Substitutions in a minibinder against a Clostridium immunoglobulin-like domain-containing protein

Target sequence, possibly one domain of the protein: MTGVKDQTVKLGSTFNPLSGVKATDKEDGDLTSAIRVTGSVDTSKAGVYKLTYTVVDKDGGKAEASCNITVEDQKYPTYDSKTIYTGGDIVVYNGETYKCKWWTQGEIPGASEWGAWEKIS

Starting binder sequence: SVYMMIKELKREIDRELPREAAEIAKRSMDLHKETLKAQGEDSEESLMEMLKIHRKRFEEVKKKARQ

In silico complex, binder last:
Amino acid sequence: MTGVKDQTVKLGSTFNPLSGVKATDKEDGDLTSAIRVTGSVDTSKAGVYKLTYTVVDKDGGKAEASCNITVEDQKYPTYDSKTIYTGGDIVVYNGETYKCKWWTQGEIPGASEWGAWEKIS
Amino acid sequence: SVYMMIKELKREIDRELPREAAEIAKRSMDLHKETLKAQGEDSEESLMEMLKIHRKRFEEVKKKARQ
């Protein structure tokens, strides 16, 4: 089983636990689709998450690997399109940090040159 | 009245800013006003403070539009 390794991701990022993970068996071939993942990563919450990957071939042979996924601590909340933001509010969106200059709701940070969001990262 | 002052600021925004900027500015002020109303905090004093904030924003955006 390959591709299982410790990783660090940013708070609020997208994480796919199966990305780059493969399993092969000389007799049974590609078992990548049979890999099961125990544990989960909540990328909205800083911390260390353990993932355990298991696969069982048709002969009952087992392979197991584990890794730790660290979600970085950051001091600003993730952007939420339903929240009304006001002057001075700071959010993280798409890995970048933005400061709100005035009242806005549902405005994608950075989408308009006339918008409320100023990139500060 | 404070409501006449709101109307006048919106007129200035429409006159002085590019169309996209004007719409964003007016929507922002309307959102602020509706938020105050929903919280029961739409006193004349609060609406005057709102106008001060949005007047300052208008002047900053107008300066940017003239660059």

The site on this Clostridium protein is formed by loops that present the tryptophans Trp102, Trp103 and Trp114 among polar and charged neighbours. The 67-residue binder meets it mainly with helices 2 and 3. Every residue named here with a number above 67 belongs to the target. All structures and binding outcomes are computed predictions, not measurements.

Candidate 1 combines p.Leu31Ala and p.Glu60Tyr. Leu31, on helix 2, rests against target Ile84, Trp103, Thr104 and Gln105, while Glu60, on helix 3, has no lasting target contact. The pair is predicted to improve binding greatly and is carried forward. Ala31 touches only Trp103 and binder Ile24 leaves Trp114, but Tyr60 now lies against Lys101 and Trp102. An aromatic ring suits both a lysine's hydrocarbon stem and an indole, a plausible source of the gain, although this candidate does not separate the substitutions.

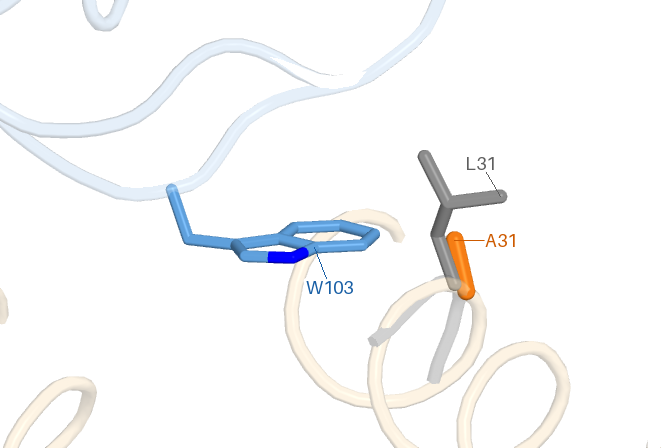
The p.Leu31Ala site, with the old binder laid onto the new pose, shows the old side chain in gray, the new in orange and target Trp103 in blue. The close-ups each come from a single predicted structure, whose polar contacts are dashed; the text goes by what most predictions agree on, which may be fewer bonds.

Candidate 2 makes p.Val61Leu on helix 3, where valine contacts target Trp102 and Trp114. It is predicted to impair binding and is set aside. Leucine reaches the same tryptophans, while binder Lys64 trades its hydrogen bond to the Glu113 backbone for packing and a salt bridge with that residue. These contacts do not clearly explain the decline.

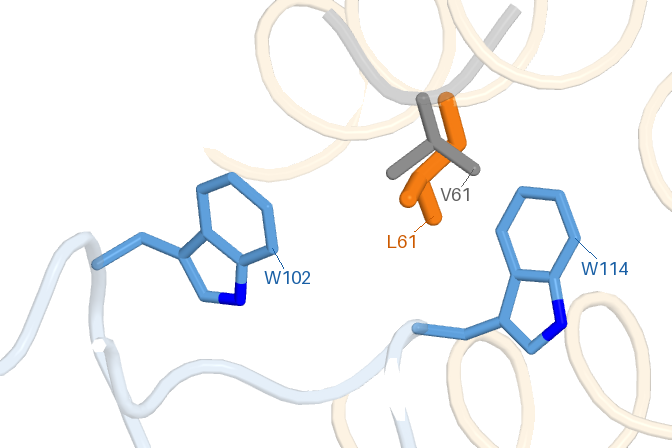
Substitution p.Val61Leu is shown with target Trp102 and Trp114.

Candidate 3 carries p.Glu20Val, p.Arg57His, p.Tyr60Leu and p.Val61Arg. Glu20, on helix 2, hydrogen-bonds to target Ser112 and touches Trp114. The other three, on helix 3, all contact Trp102, with Tyr60 also reaching Lys101 and Val61 reaching Trp114. The set is predicted to impair binding severely and is dropped. No reliable bound arrangement emerges, and no single substitution can be blamed.

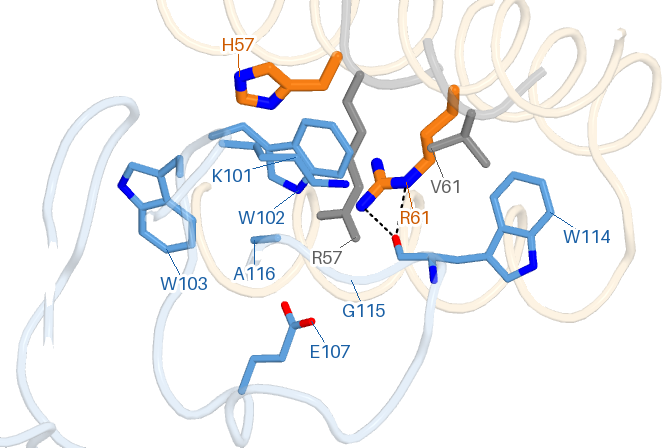
Substitutions p.Arg57His and p.Val61Arg appear near target Lys101, Trp102, Glu107 and Trp114.

Candidate 4 introduces p.Lys37Val at a helix 2 position with no persistent target contact. The change is predicted to impair binding, so lysine stays. Valine makes no lasting contact either, leaving the result unexplained by the interface, though its weaker preference for helices may contribute.

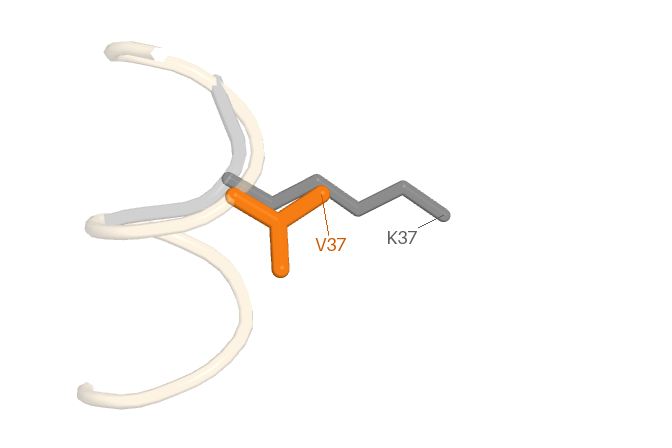
Substitution p.Lys37Val is shown with no target residue near enough to draw.

Candidate 5 pairs p.Ala21Tyr on helix 2 with p.Lys64Ile on helix 3. Both original residues touch target Trp114, and Lys64 also bonds to the Glu113 backbone while lying near the similarly charged Lys101. Predicted binding is greatly impaired, and neither substitution is kept. The complex cannot be modelled with confidence. Crowding at position 21 and loss of the lysine's hydrogen bond are both possible causes.

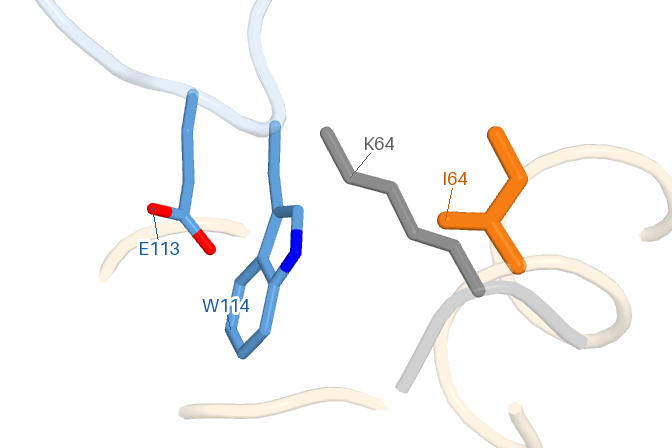
Substitution p.Lys64Ile is drawn beside target Glu113 and Trp114.

Candidate 6 comprises p.Glu20Met, p.Ile53His, p.Arg57Tyr and p.Lys64Val. Ile53, on helix 3, only grazes target Trp103, Arg57 rests on Trp102, and Glu20 and Lys64 engage the stretch from Ser112 to Trp114. Together they are predicted to impair binding sharply and are discarded. The binder's placement becomes uncertain, perhaps because methionine and valine cannot reproduce the hydrogen bonds to that stretch.

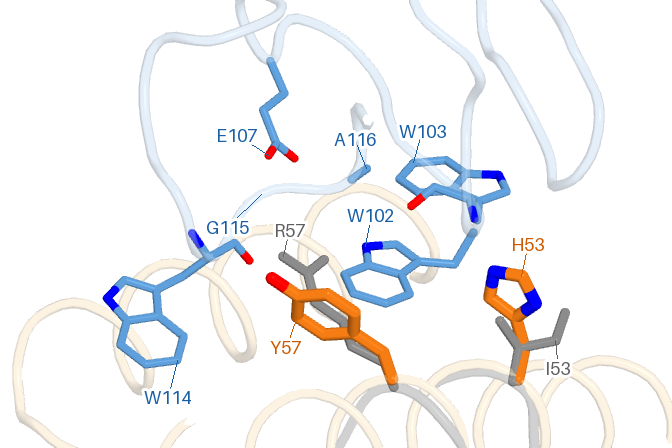
Substitutions p.Arg57Tyr and p.Ile53His are laid onto the earlier pose near target Trp102, Trp103, Glu107 and Trp114.

Candidate 7 contains only p.His32Lys, replacing a helix 2 residue that lies against target Trp103. This is predicted to impair binding greatly, and histidine is retained. No dependable pose is found. A compact, flat ring probably fits against the indole in a way that a flexible, charged chain does not.

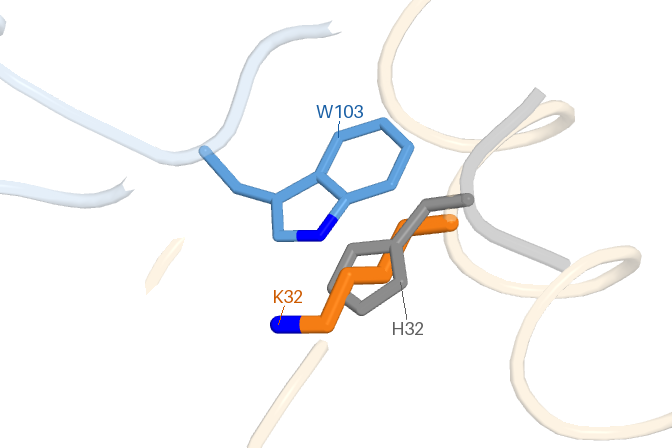
Substitution p.His32Lys appears next to target Trp103.

Candidate 8 brings together p.Ala31Ile, p.Ile53Asp, p.Lys56Glu and p.Val61Leu. Beforehand, Ala31 contacts target Trp103, Ile53 brushes it, Lys56 on helix 3 has no stable target partner, and Val61 meets Trp102 and Trp114. The combination is predicted to improve binding and becomes the best design so far. Ile31 stays on Trp103, Asp53 grazes Trp102 and Trp103, Glu56 remains unengaged, and Leu61 keeps only Trp102. Binder Arg57 gains a hydrogen bond to the Trp103 backbone, and Lys64 shifts as in candidate 2. Since p.Val61Leu alone was unfavourable, the accompanying substitutions seem to outweigh or accommodate it.

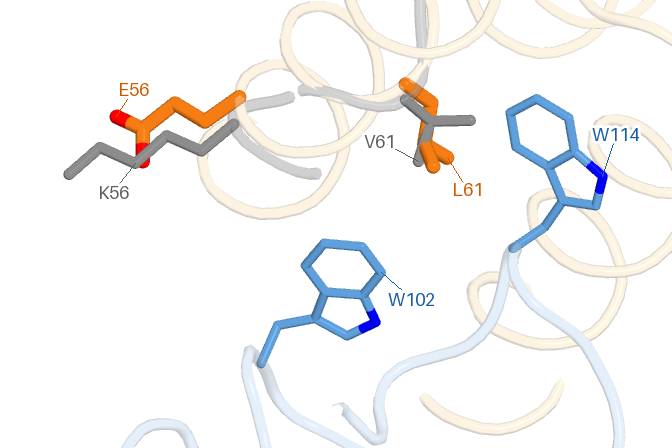
Substitutions p.Val61Leu and p.Lys56Glu are shown with target Trp102 and Trp114.

Candidate 9 joins p.Ala21Leu and p.His32Trp, at positions touching target Trp114 and Trp103, respectively. The prediction is for severely impaired binding, and the pair is rejected. No trustworthy complex is obtained. Both side chains grow, so either might hold helix 2 away from the tryptophans.

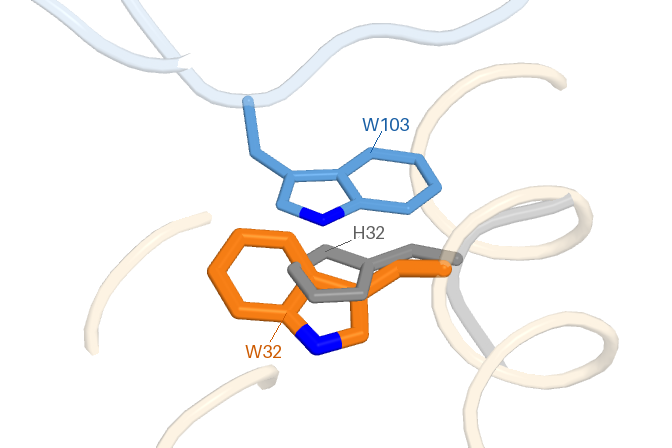
Substitution p.His32Trp is overlaid on the earlier pose beside target Trp103.

Candidate 10 makes p.Lys64Leu, where lysine lies against target Glu113 and Trp114 and forms a salt bridge with the glutamate. It is predicted to impair binding greatly and is not adopted. Leucine keeps Trp114 but loses Glu113, suggesting that hydrophobic contact cannot replace the charged tip. Elsewhere, binder Thr35 and Arg57 lose hydrogen bonds to Gln105 and Trp103, and Leu61 leaves Trp102. New contacts from binder Ile24, Arg27 and Ser28 apparently do not compensate.

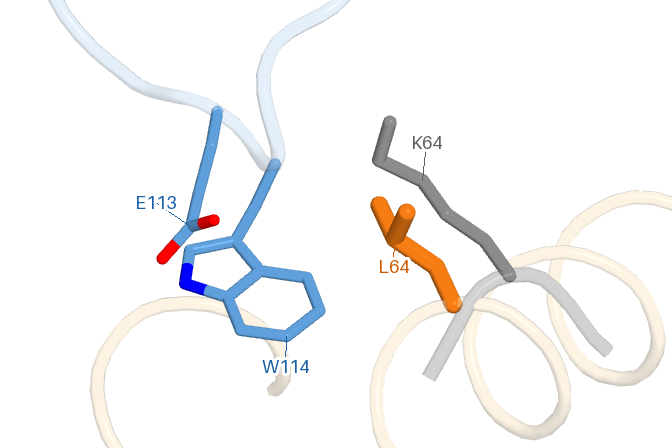
Substitution p.Lys64Leu is drawn with target Glu113 and Trp114.

Candidate 11 carries p.Glu20Ala, p.Ala21Val, p.His32Leu and p.Asp53Thr. Glu20 bonds to target Ser112 and shares Trp114 with Ala21, His32 rests on Trp103, and Asp53 lightly touches Trp102 and Trp103. A large impairment of binding is predicted, leaving the best design so far unchanged. With no reliable pose, the cause is unclear, although several helix 2 contacts are altered at once.

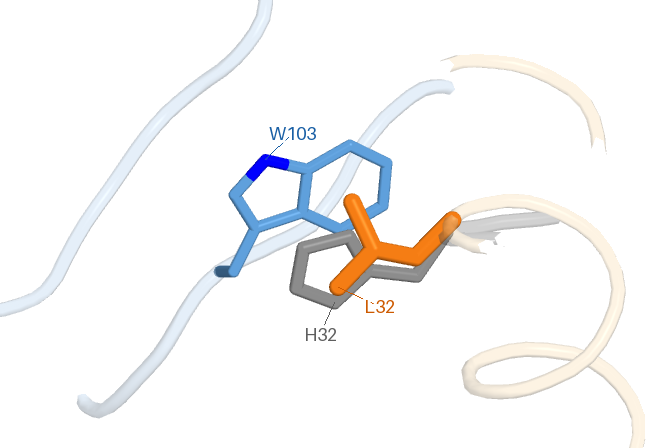
Substitution p.His32Leu is placed on the earlier pose next to target Trp103.

Candidate 12 introduces p.Leu61Phe, where leucine contacts only target Trp102. The substitution is predicted to improve binding and is carried forward. Phenylalanine spans Trp102 and Trp114, probably because its flat ring suits the two indoles better than a branched chain. Binder Ser28 and His32 gain hydrogen bonds to Trp103, and Asp53 settles against Trp102. In exchange, Thr35 and Arg57 lose their bonds to Gln105 and Trp103, and Lys64 no longer packs against Glu113, though the salt bridge remains.

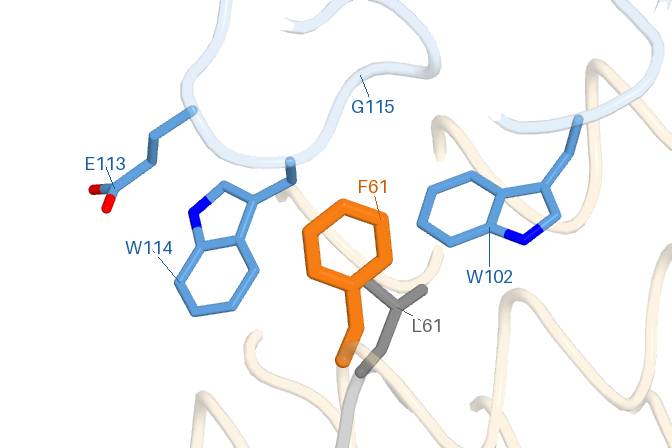
Substitution p.Leu61Phe appears among target Trp102, Glu113, Trp114 and Gly115.

Candidate 13 applies p.Ala21Leu alone, at the alanine facing target Trp114. It is predicted to impair binding severely, so alanine remains. The binder can no longer be placed with confidence. There is probably room for little more than a methyl group here, consistent with the earlier candidates carrying tyrosine, leucine or valine.

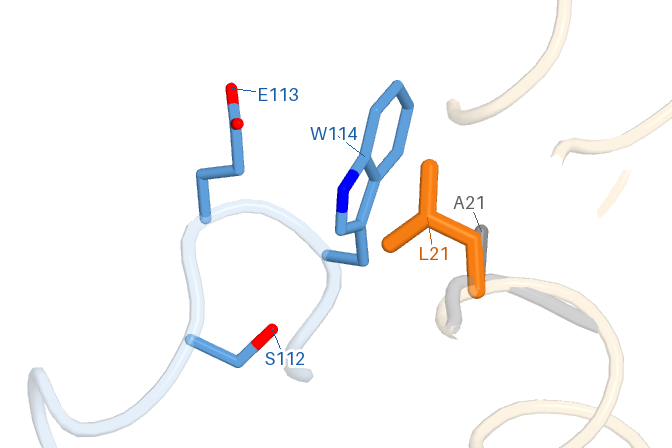
Substitution p.Ala21Leu is laid onto the earlier pose with target Ser112, Glu113 and Trp114.

Candidate 14 combines p.Ser28His, p.Thr35Val, p.Asp53Glu and p.Arg57Met. Ser28 and Asp53 hydrogen-bond to the target Trp103 backbone, Thr35 touches Trp103, and Asp53 and Arg57 lie against Trp102. In the best design so far, Arg57 also forms a salt bridge with Glu107 and bonds to the Trp114 backbone. The set is predicted to impair binding greatly and is dropped. The replacements preserve most contacts, but Met57 keeps only Trp102. Binder Glu20 loses Ser112 and approaches the like-charged Glu113, Pro18 leaves Trp114, and His32 loses its hydrogen bond. Removing arginine's polar interactions may matter, but that effect is not isolated.

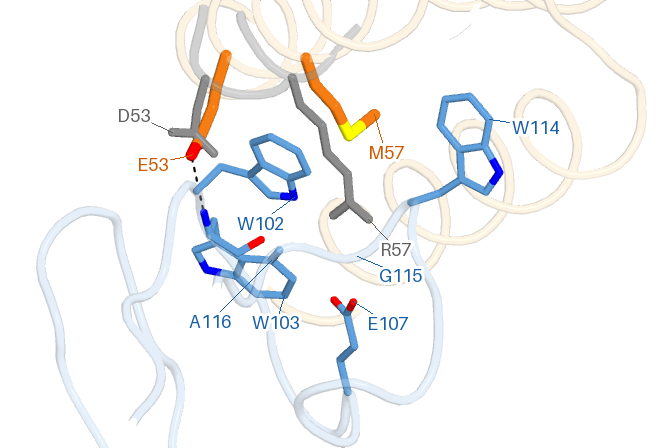
Substitutions p.Arg57Met and p.Asp53Glu are shown near target Trp102, Trp103, Glu107 and Trp114.

Candidate 15 pairs p.His32Ile with p.Phe61Tyr. His32 both touches and hydrogen-bonds to target Trp103, while Phe61 bridges Trp102 and Trp114. Predicted binding is sharply impaired, and neither change is kept. The modelled pose is unreliable. Isoleucine lacks histidine's ring and polar atoms, and tyrosine adds a hydroxyl that may be hard to bury, so either could be responsible.

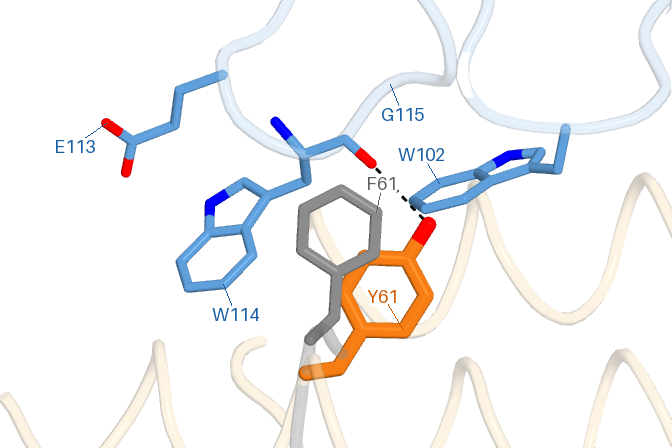
Substitution p.Phe61Tyr is drawn among target Trp102, Glu113, Trp114 and Gly115.

Candidate 16 contains p.Ala21Arg and p.Arg57Asn. Ala21 sits against target Trp114, and Arg57 links Trp102, Glu107 and the Trp114 backbone. These substitutions are predicted to impair binding greatly and are set aside. No convincing complex results. Arginine is probably too large for position 21, and asparagine is too short and uncharged to reproduce the interactions at position 57.

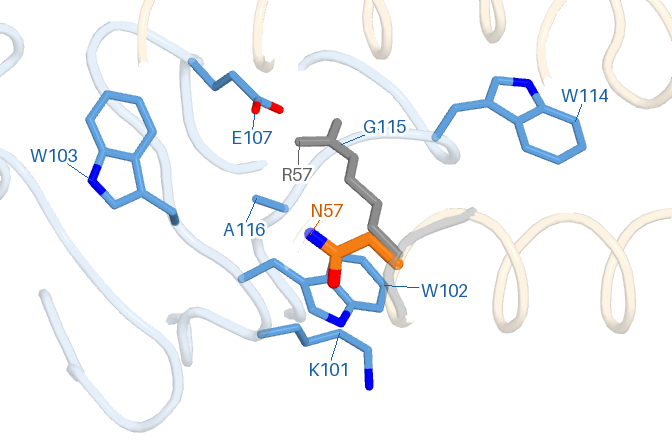
Substitution p.Arg57Asn is overlaid on the earlier pose near target Trp102, Trp103, Glu107 and Trp114.

Candidate 17 makes p.Glu20Lys, reversing the charge of a residue that bonds to target Ser112 and rests on Trp114. The reversal is predicted to impair binding severely, and glutamate stays. Lysine only skims both partners, and binder Ser28 loses its bond to Trp103, although Ile24 regains Trp114. The carboxylate likely secures this end of helix 2 by accepting a hydrogen bond, which lysine's side chain cannot do.

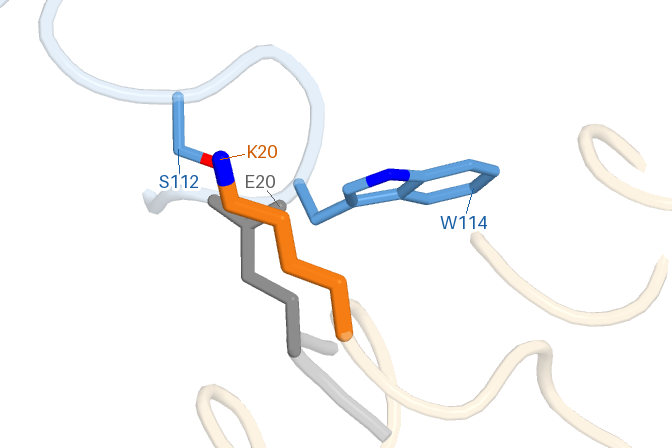
Substitution p.Glu20Lys appears beside target Ser112 and Trp114.

Candidate 18 comprises p.Glu20Tyr, p.Ile24Arg, p.His32Tyr and p.Asp53Ile. Glu20 hydrogen-bonds to target Ser112, His32 and Asp53 bond to Trp103, and Ile24 just brushes Glu107, Ser112 and Trp114. The outcome is a large predicted impairment of binding, and the set is discarded. Its pose is too uncertain to assign contacts, but added bulk and lost hydrogen bonds could both contribute.

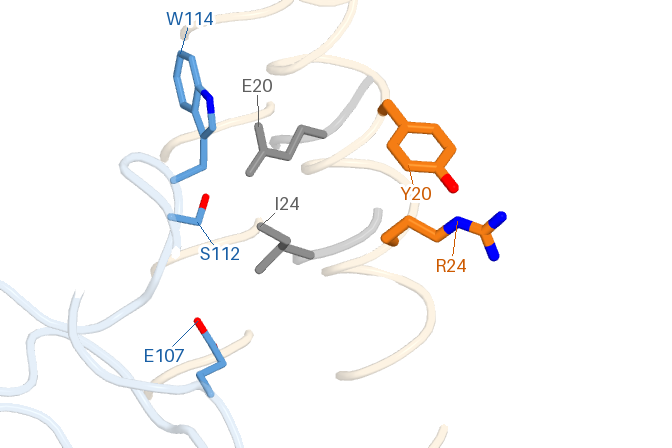
Substitutions p.Ile24Arg and p.Glu20Tyr are placed on the earlier pose with target Glu107, Ser112 and Trp114.

Candidate 19 introduces p.Tyr60Ala, where tyrosine lies against target Lys101 and Trp102. It is predicted to impair binding greatly and is not kept. Alanine makes no lasting contact, binder Asp53 loses its hold on Trp102 and Trp103, and Arg57 loses its salt bridge, despite added packing by Ile24 and Ile31. The ring thus appears both to cover the target and to help position helix 3.

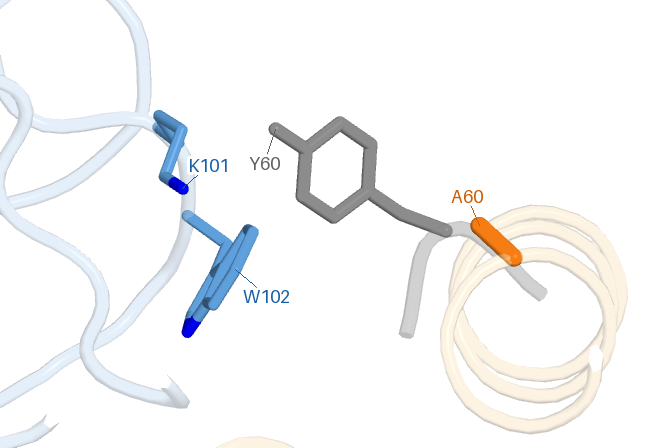
Substitution p.Tyr60Ala is shown with target Lys101 and Trp102.

Candidate 12 is the best design overall. Relative to the start, it carries p.Leu31Ile, p.Ile53Asp, p.Lys56Glu, p.Glu60Tyr and p.Val61Phe, which together are predicted to improve binding greatly, and its interface is modelled with confidence.

Final binder sequence: SVYMMIKELKREIDRELPREAAEIAKRSMDIHKETLKAQGEDSEESLMEMLKDHRERFEYFKKKARQ

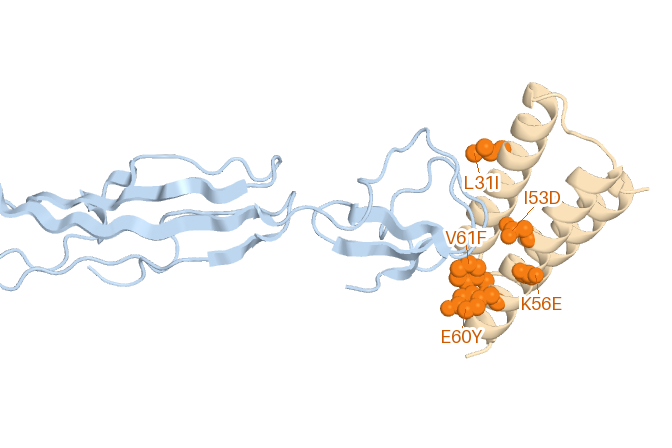
The whole final complex shows the target in pale blue, the binder in pale orange and the side chains that differ from the start as orange spheres.

The predictions favour a binder that covers target Trp102, Trp103 and Trp114 and surrounds that packing with polar interactions. On helix 3, they favour aromatic residues at positions 60 and 61, with tyrosine against Lys101 and Trp102 and phenylalanine spanning Trp102 and Trp114, plus a lysine at 64 to pair with Glu113. On helix 2, they favour glutamate at 20 for Ser112, a small alanine at 21 against Trp114, and histidine at 32 against Trp103. Each of these preferences is supported by a single substitution.

Binder Arg57, paired with target Glu107, and Ser28 and Asp53, bonded to the Trp103 backbone, also appear useful but were changed only in combinations. Binder Ile31 and Thr35 complete the packing on Trp103, as Pro18 and Ala65 do on Trp114. The predictions argue against bulk at position 21, charge reversal at 20, replacing the histidine at 32, removing the ring at 60 and placing a purely hydrophobic side chain at 64.